Designing a minibinder for Spongiibacter ZrgA

A lone tryptophan sits among the strands of this site on a ZrgA family zinc uptake protein from Spongiibacter, along with small, polar and charged residues and a neighboring loop. All structures and binding effects here are computed, and none of the binders has been made or tested.

Target sequence: MLKTSGLIGLLTLALATHADEPALPRAHVHGQATLTVAVEGKALEIHLDSAAMNLLGFEHRANSQAEKRRLTALRKELGDVQQRLQLQGGQCRLREQWTNIDERFEPGSDEHRDGAHRDIEARYRFHCERPSTLRGLRTDLLSKYPALNLLSVQWLVGGRQGALTLDNSRDNVSFR

Starting binder: MPSLLEVRRRYLRFQFKFQEILEANGGRFTPEEERQYRRLDRYFRREIRRARRRERRRRRRRR

Folding the sequences together gives this model.
């Protein structure tokens, strides 16, 4: 007597959740910016977030020729990473950099300039050959941009967290 | 797919942002801030776990 058993295939639906990252409350404070530093293995990432007024002098897309020239100059200034951000120790080399300038402030956007995106953001990724030797960070952001008065530096380095707010009297942070 | 580095950096910024809010409020969250904090904290903890699993798989190269 042969038993024919129907095999009921279990169809497992793998639903890939594509939930967007929830938005952080935005701190749009003129004169203030945030610099966040994190290290994992030999990779280091720095993220700058500033009200556009602090760096650019306006908070709308560039329209006039003077505004377009200023935007071009700012892009170049933020691309000069060795002048803006000097890592102390670690033997770090820049691997990638990005800003939101092209997406948010270039002319020809159909978007109203009263939108929720009035910040300049920059992101820098480094490879560090000796990350355990990282001691700190020096930056010229406060001297380079007179409209910037306070820089909140937040770090996760060597398994430790810290924060320090810099003003015009100070250009460096120790990660110790 | 964000790296573990990027997720941990964003979690750090989230923690300090809400610390600033807490201090500005005199040591309390509003009910709305409490809900937003919990929602973001769950999100980041989940993303860190996912990113750690991806890093472990990448490190386990086969011969």

The binder meets the target with two helices. Each candidate is built on and compared with the reference, the best design so far, and its substitutions are kept only where stated.

1. What does R13F/Y43I do? It makes binding far less likely, by the model. Binder Arg13, on the first helix, forms a salt bridge with target Asp49, while Tyr43, on the second, rests against target Glu21 and Pro22. The candidate cannot be placed reliably, and either substitution could be responsible.

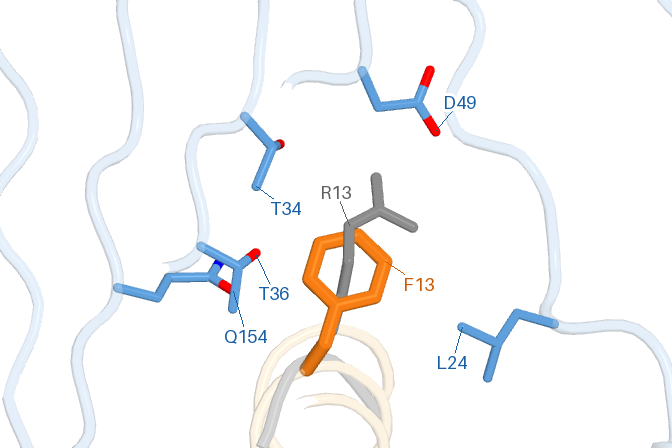
R13F is overlaid on the earlier pose, with the old side chain gray, the new one orange and target residues, including Thr34 and Asp49, blue. These views use one predicted model apiece and draw its polar contacts as dashes; the text goes by what most predictions agree on, which may be fewer bonds.

2. How does L4F/R8K fare? It is predicted to bind much more weakly. Early in the first helix, Leu4 touches target Glu40, and binder Arg8 pairs with that glutamate and leans on target Leu156. No dependable pose emerges to show which change matters.

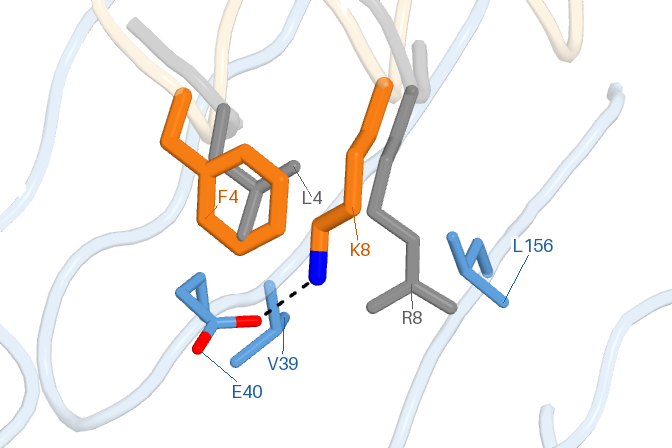
L4F/R8K appears with target Val39, Glu40 and Leu156.

3. What about R8K/F16Y? This pair is expected to help, and both substitutions enter the reference. Binder Lys8 preserves arginine's contacts. Tyr16, further along the first helix, still lies on target Gln154, Gly162 and Ala163, and adds a hydrogen bond to the Gly162 backbone. That bond may contribute, though neither change is tried alone. Since lysine is tolerated here, suspicion for the previous result falls on L4F.

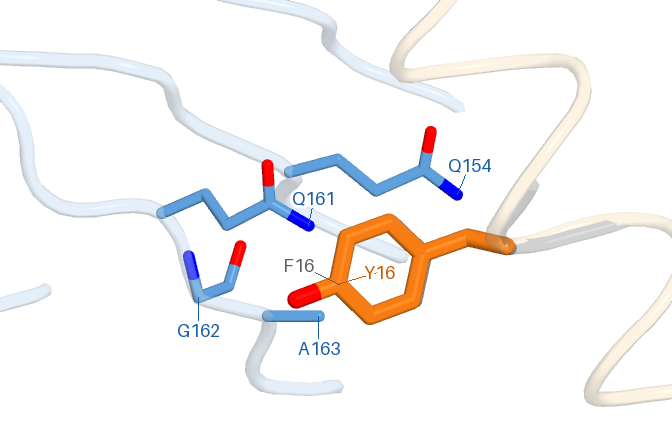
F16Y is shown beside target Gln154, Gly162 and Ala163.

4. Does K17T make a difference? The candidate is predicted to bind more tightly and becomes the reference. Lys17, on the first helix, only grazes Pro25 in the target's loop, whereas threonine settles against it. A short, branched side chain probably suits the nonpolar proline ring better.

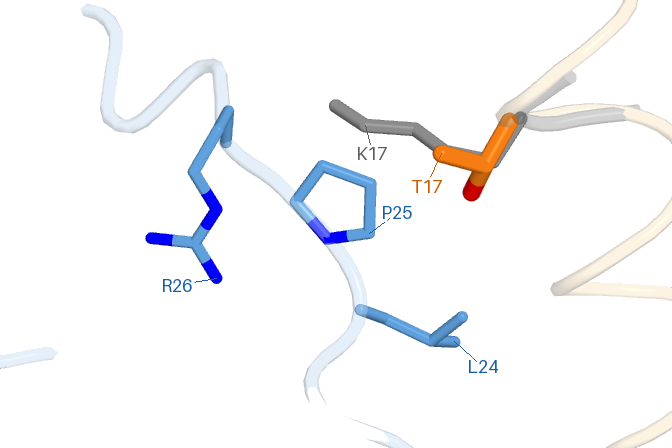
K17T appears with target Leu24, Pro25 and Arg26.

5. What follows from L5K/Y16Q? Binding becomes much less likely, by the model, with no trustworthy pose. Leu5, on the first helix, nestles among target Ala38, Val39, Glu40, Ala43, Leu44 and Glu45. Lysine may bury a charge there, while glutamine removes the binder's ring from target Gly162. Their effects cannot be separated.

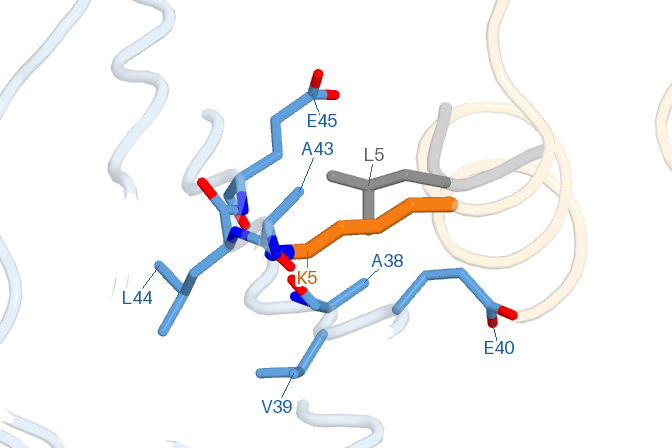
L5K is overlaid on the earlier pose near target Ala38, Val39 and Ala43.

6. How is R9Y received? It is expected to hurt badly. Arg9, on the first helix, lies across target Thr36, Ala38 and His47 and forms a salt bridge with Glu45. Tyrosine hydrogen-bonds to target His47 but cannot pair charges. The binder shifts, and its Glu6 loses a salt bridge to target Arg125. These losses seem to outweigh the new hydrogen bonding.

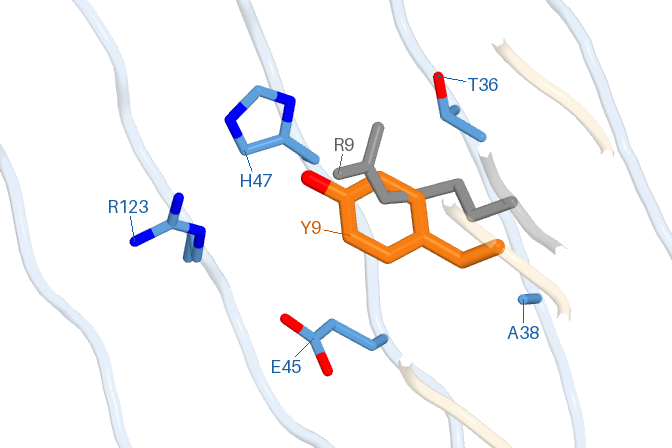
R9Y is drawn with target Thr36, Glu45 and His47.

7. What happens with L5F/R9K? Predicted binding is far weaker. In a shifted pose, binder Phe5 moves toward target Thr36 and His47, and binder Lys9 pairs with target Asp49 instead of Glu45. The bridge to target Arg125 also breaks. Either substitution might push the helix out of register.

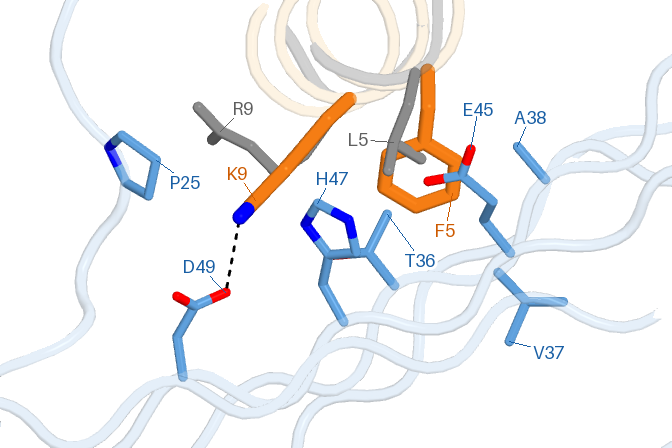
L5F/R9K appears near target Thr36, Glu45 and Asp49, with the old binder laid onto the new pose.

8. Where does L12K lead? The candidate is far less likely to bind, by the model. Leu12, midway along the first helix, contacts target Thr36, Gln154, Trp155, Leu156 and Gln161. Lysine yields no convincing placement, plausibly because burying its charge there is costly.

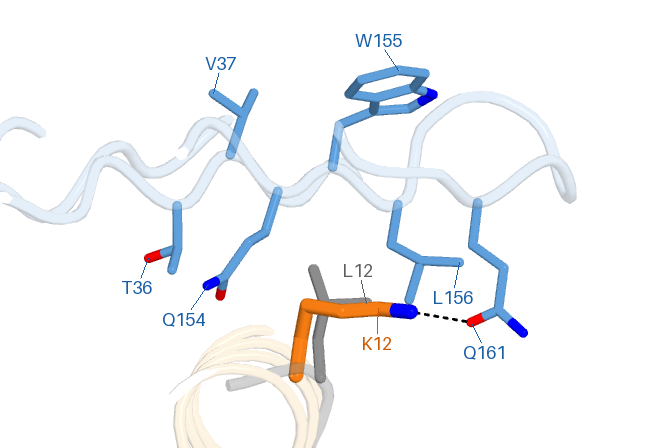
L12K is shown with target Gln154, Trp155 and Leu156.

9. What is the effect of R9G? Much weaker binding is predicted. Binder Gly9 hardly reaches target Thr36 and Ala38, the salt bridge to target Glu45 disappears, and the pose moves. Together with R9Y, this suggests that the position needs arginine's reach and charge.

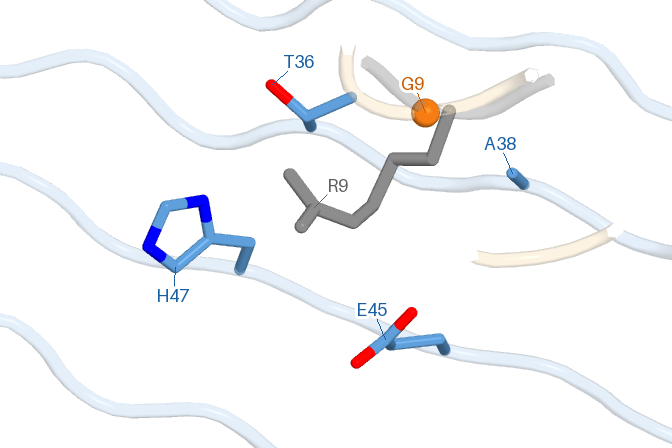
R9G appears beside target Thr36, Ala38, Glu45 and His47.

10. How does L12T/Q36F turn out? It is expected to hurt greatly. The binder adopts a different pose, its Thr12 leaving the target's Trp155 patch for His30, Ala147 and Asn149. On the second helix, Gln36 hydrogen-bonds to the backbone of target Ala23, whereas phenylalanine finds no lasting partner. Both losses may matter.

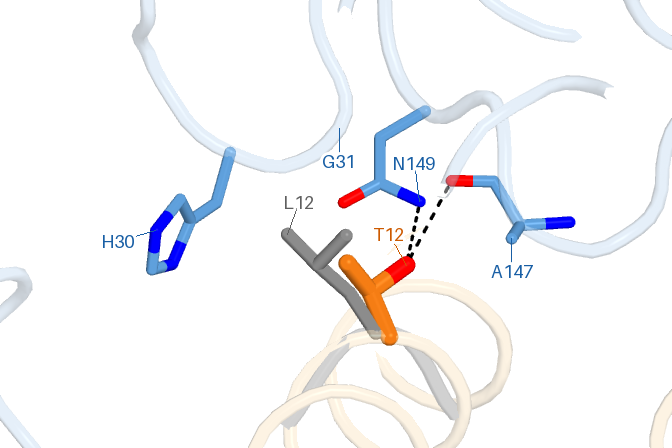
L12T is shown near target His30, Ala147 and Asn149, with the old binder laid onto the new pose.

11. What does L5F do alone? By the model, it leaves the binder far less likely to bind, with no reliable pose. The ring is probably too bulky for leucine's place by target Ala38 and Ala43, so this substitution could suffice to explain candidate 7.

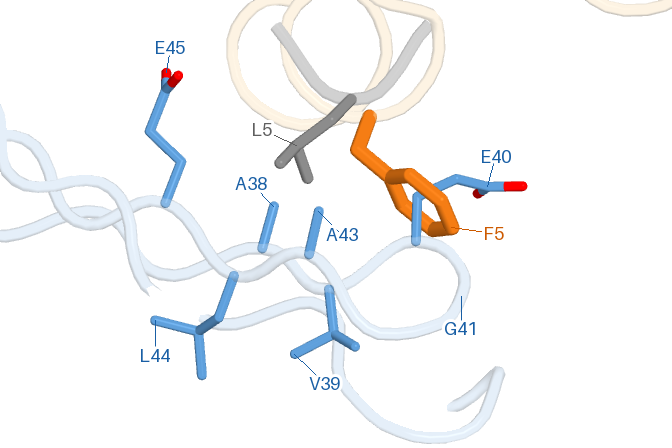
L5F is overlaid on the earlier pose beside target Ala38, Glu40 and Ala43.

12. Does E47V matter? Predicted binding is about the same, and the reference stands. Neither glutamate nor valine at this second-helix position touches the target steadily. A new contact between binder Arg39 and target Pro22 brings no evident benefit.

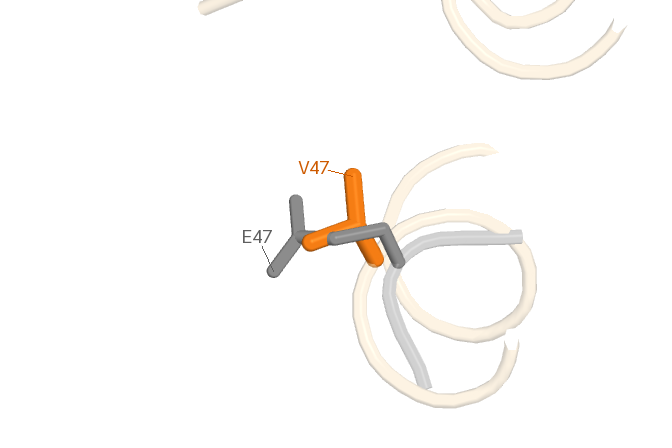
E47V is shown with the old binder laid onto the new pose and no target residue near enough to draw.

13. What comes of Y16K? The candidate is predicted to bind far more weakly and has no settled placement. Lysine probably cannot reproduce the flat contact that the binder's ring makes over target Gly162, where the lack of a side chain exposes the backbone.

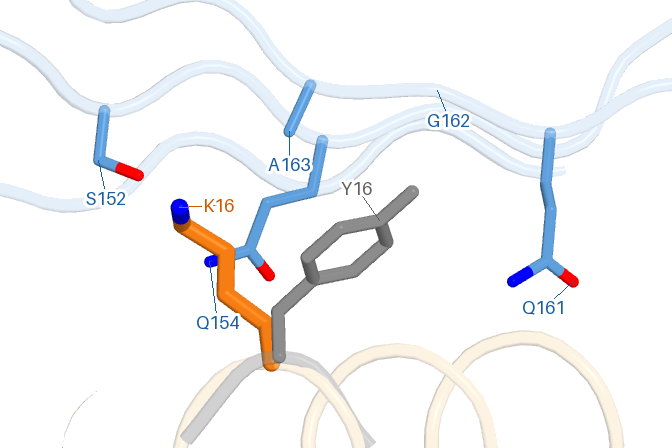
Y16K is overlaid on the earlier pose near target Gln154, Gly162 and Ala163.

14. And E20L? It is expected to hurt severely, leaving the pose uncertain. Glu20, on the first helix, merely brushes target Ser152 and Gln154, so the contacts do not explain an effect this large.

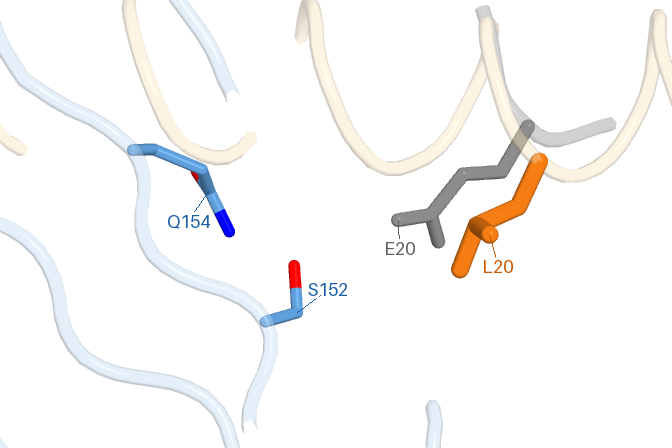
E20L appears with target Ser152 and Gln154.

15. How does L5V compare? It is more likely to bind, by the model, and becomes the reference. Binder Val5 keeps leucine's partners except target Leu44. Nearby, binder Glu6 gains contact with target Glu45, and target Thr36 trades binder Leu12 for a hydrogen bond from Arg9 and contact with Arg13. A smaller nonpolar side chain may let the helix seat better, consistent with the phenylalanine result.

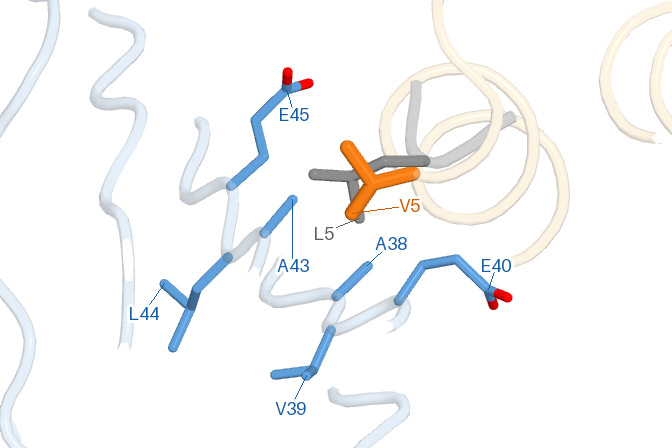
L5V is drawn among target Ala38, Val39, Ala43 and Leu44.

16. What does F14A/F44W change? Binding is expected to stay roughly level, so neither substitution is kept. On the first helix, Ala14 gives up most of phenylalanine's contact with target Leu24. On the second, Trp44 reaches target Glu21, where Phe44 has no steady partner. The effects may cancel, or both may be small.

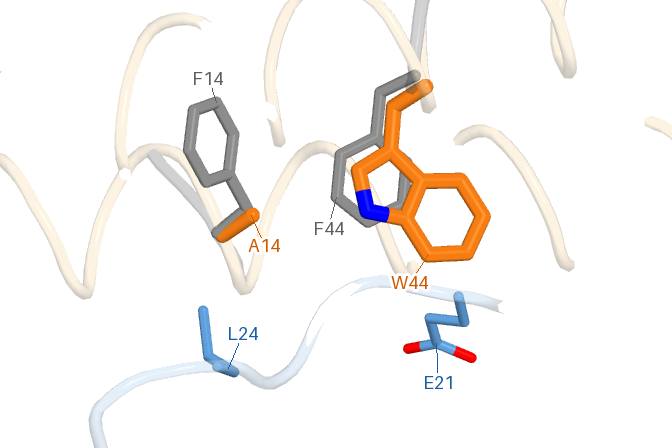
F14A/F44W appears with target Glu21 and Leu24.

17. What about R46K? The candidate is about as likely to bind, by the model, and the reference stays. This second-helix position keeps its positive charge and makes no persistent target contact either way.

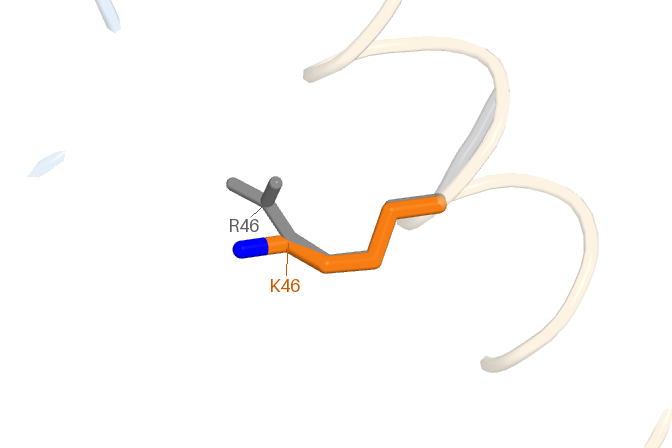
R46K is shown with the old binder laid onto the new pose and no target residue within drawing range.

18. How does E6W fare? It is predicted to bind more weakly. Glu6, on the first helix, sits near the like-charged target Glu45 but forms a salt bridge with target Arg125. Tryptophan lies against target Glu45 and Arg123, which apparently does not repay the lost bridge.

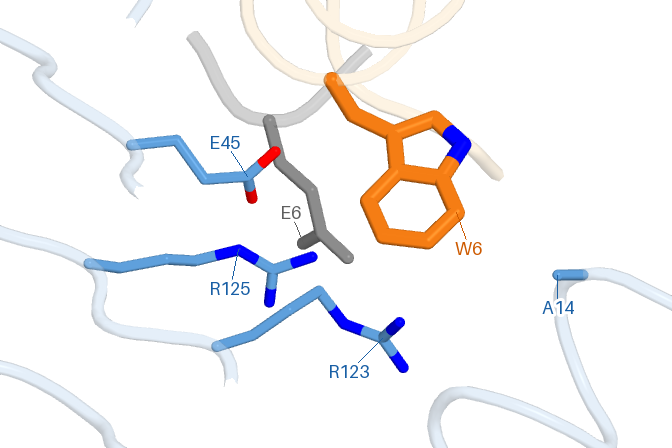
E6W is drawn with target Glu45, Arg123 and Arg125.

The best design overall is candidate 15, carrying L5V/R8K/F16Y/K17T. It is predicted to bind far more tightly than the starting binder, with a confidently modelled interface.

Final binder: MPSLVEVKRRYLRFQYTFQEILEANGGRFTPEEERQYRRLDRYFRREIRRARRRERRRRRRRR

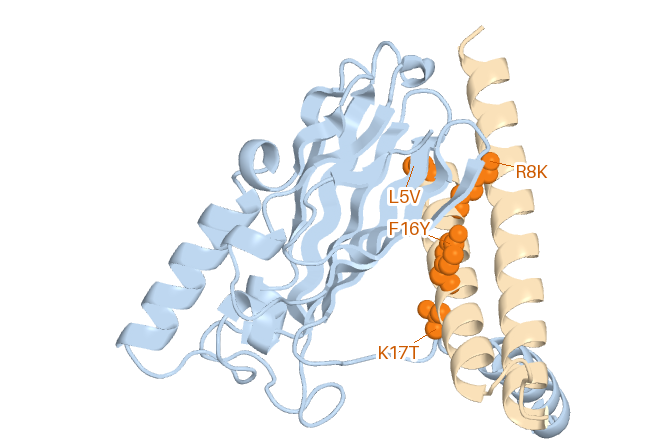
The final complex shows the target in pale blue, the binder in pale orange and the side chains changed from the start as orange spheres.

The predictions favor a first helix that fits closely against the target's strands. They prefer a compact nonpolar residue at binder position 5, leucine at 12 against target Trp155, and an aromatic ring at 16 over target Gly162, although tyrosine's hydrogen bond is absent from the final model. At binder position 17, threonine suits target Pro25 better than lysine does.

Around these contacts they favor complementary charges, with binder Glu6, Lys8, Arg9 and Arg13 meeting target Arg125, Glu40, Glu45 and Asp49, respectively. Binder positions 46 and 47 tolerate the changes tried. The predictions argue against bulk at binder position 5 and possibly 4, lysine at 12 or 16, leucine in place of Glu20, and giving up the salt bridges at 6 or 9.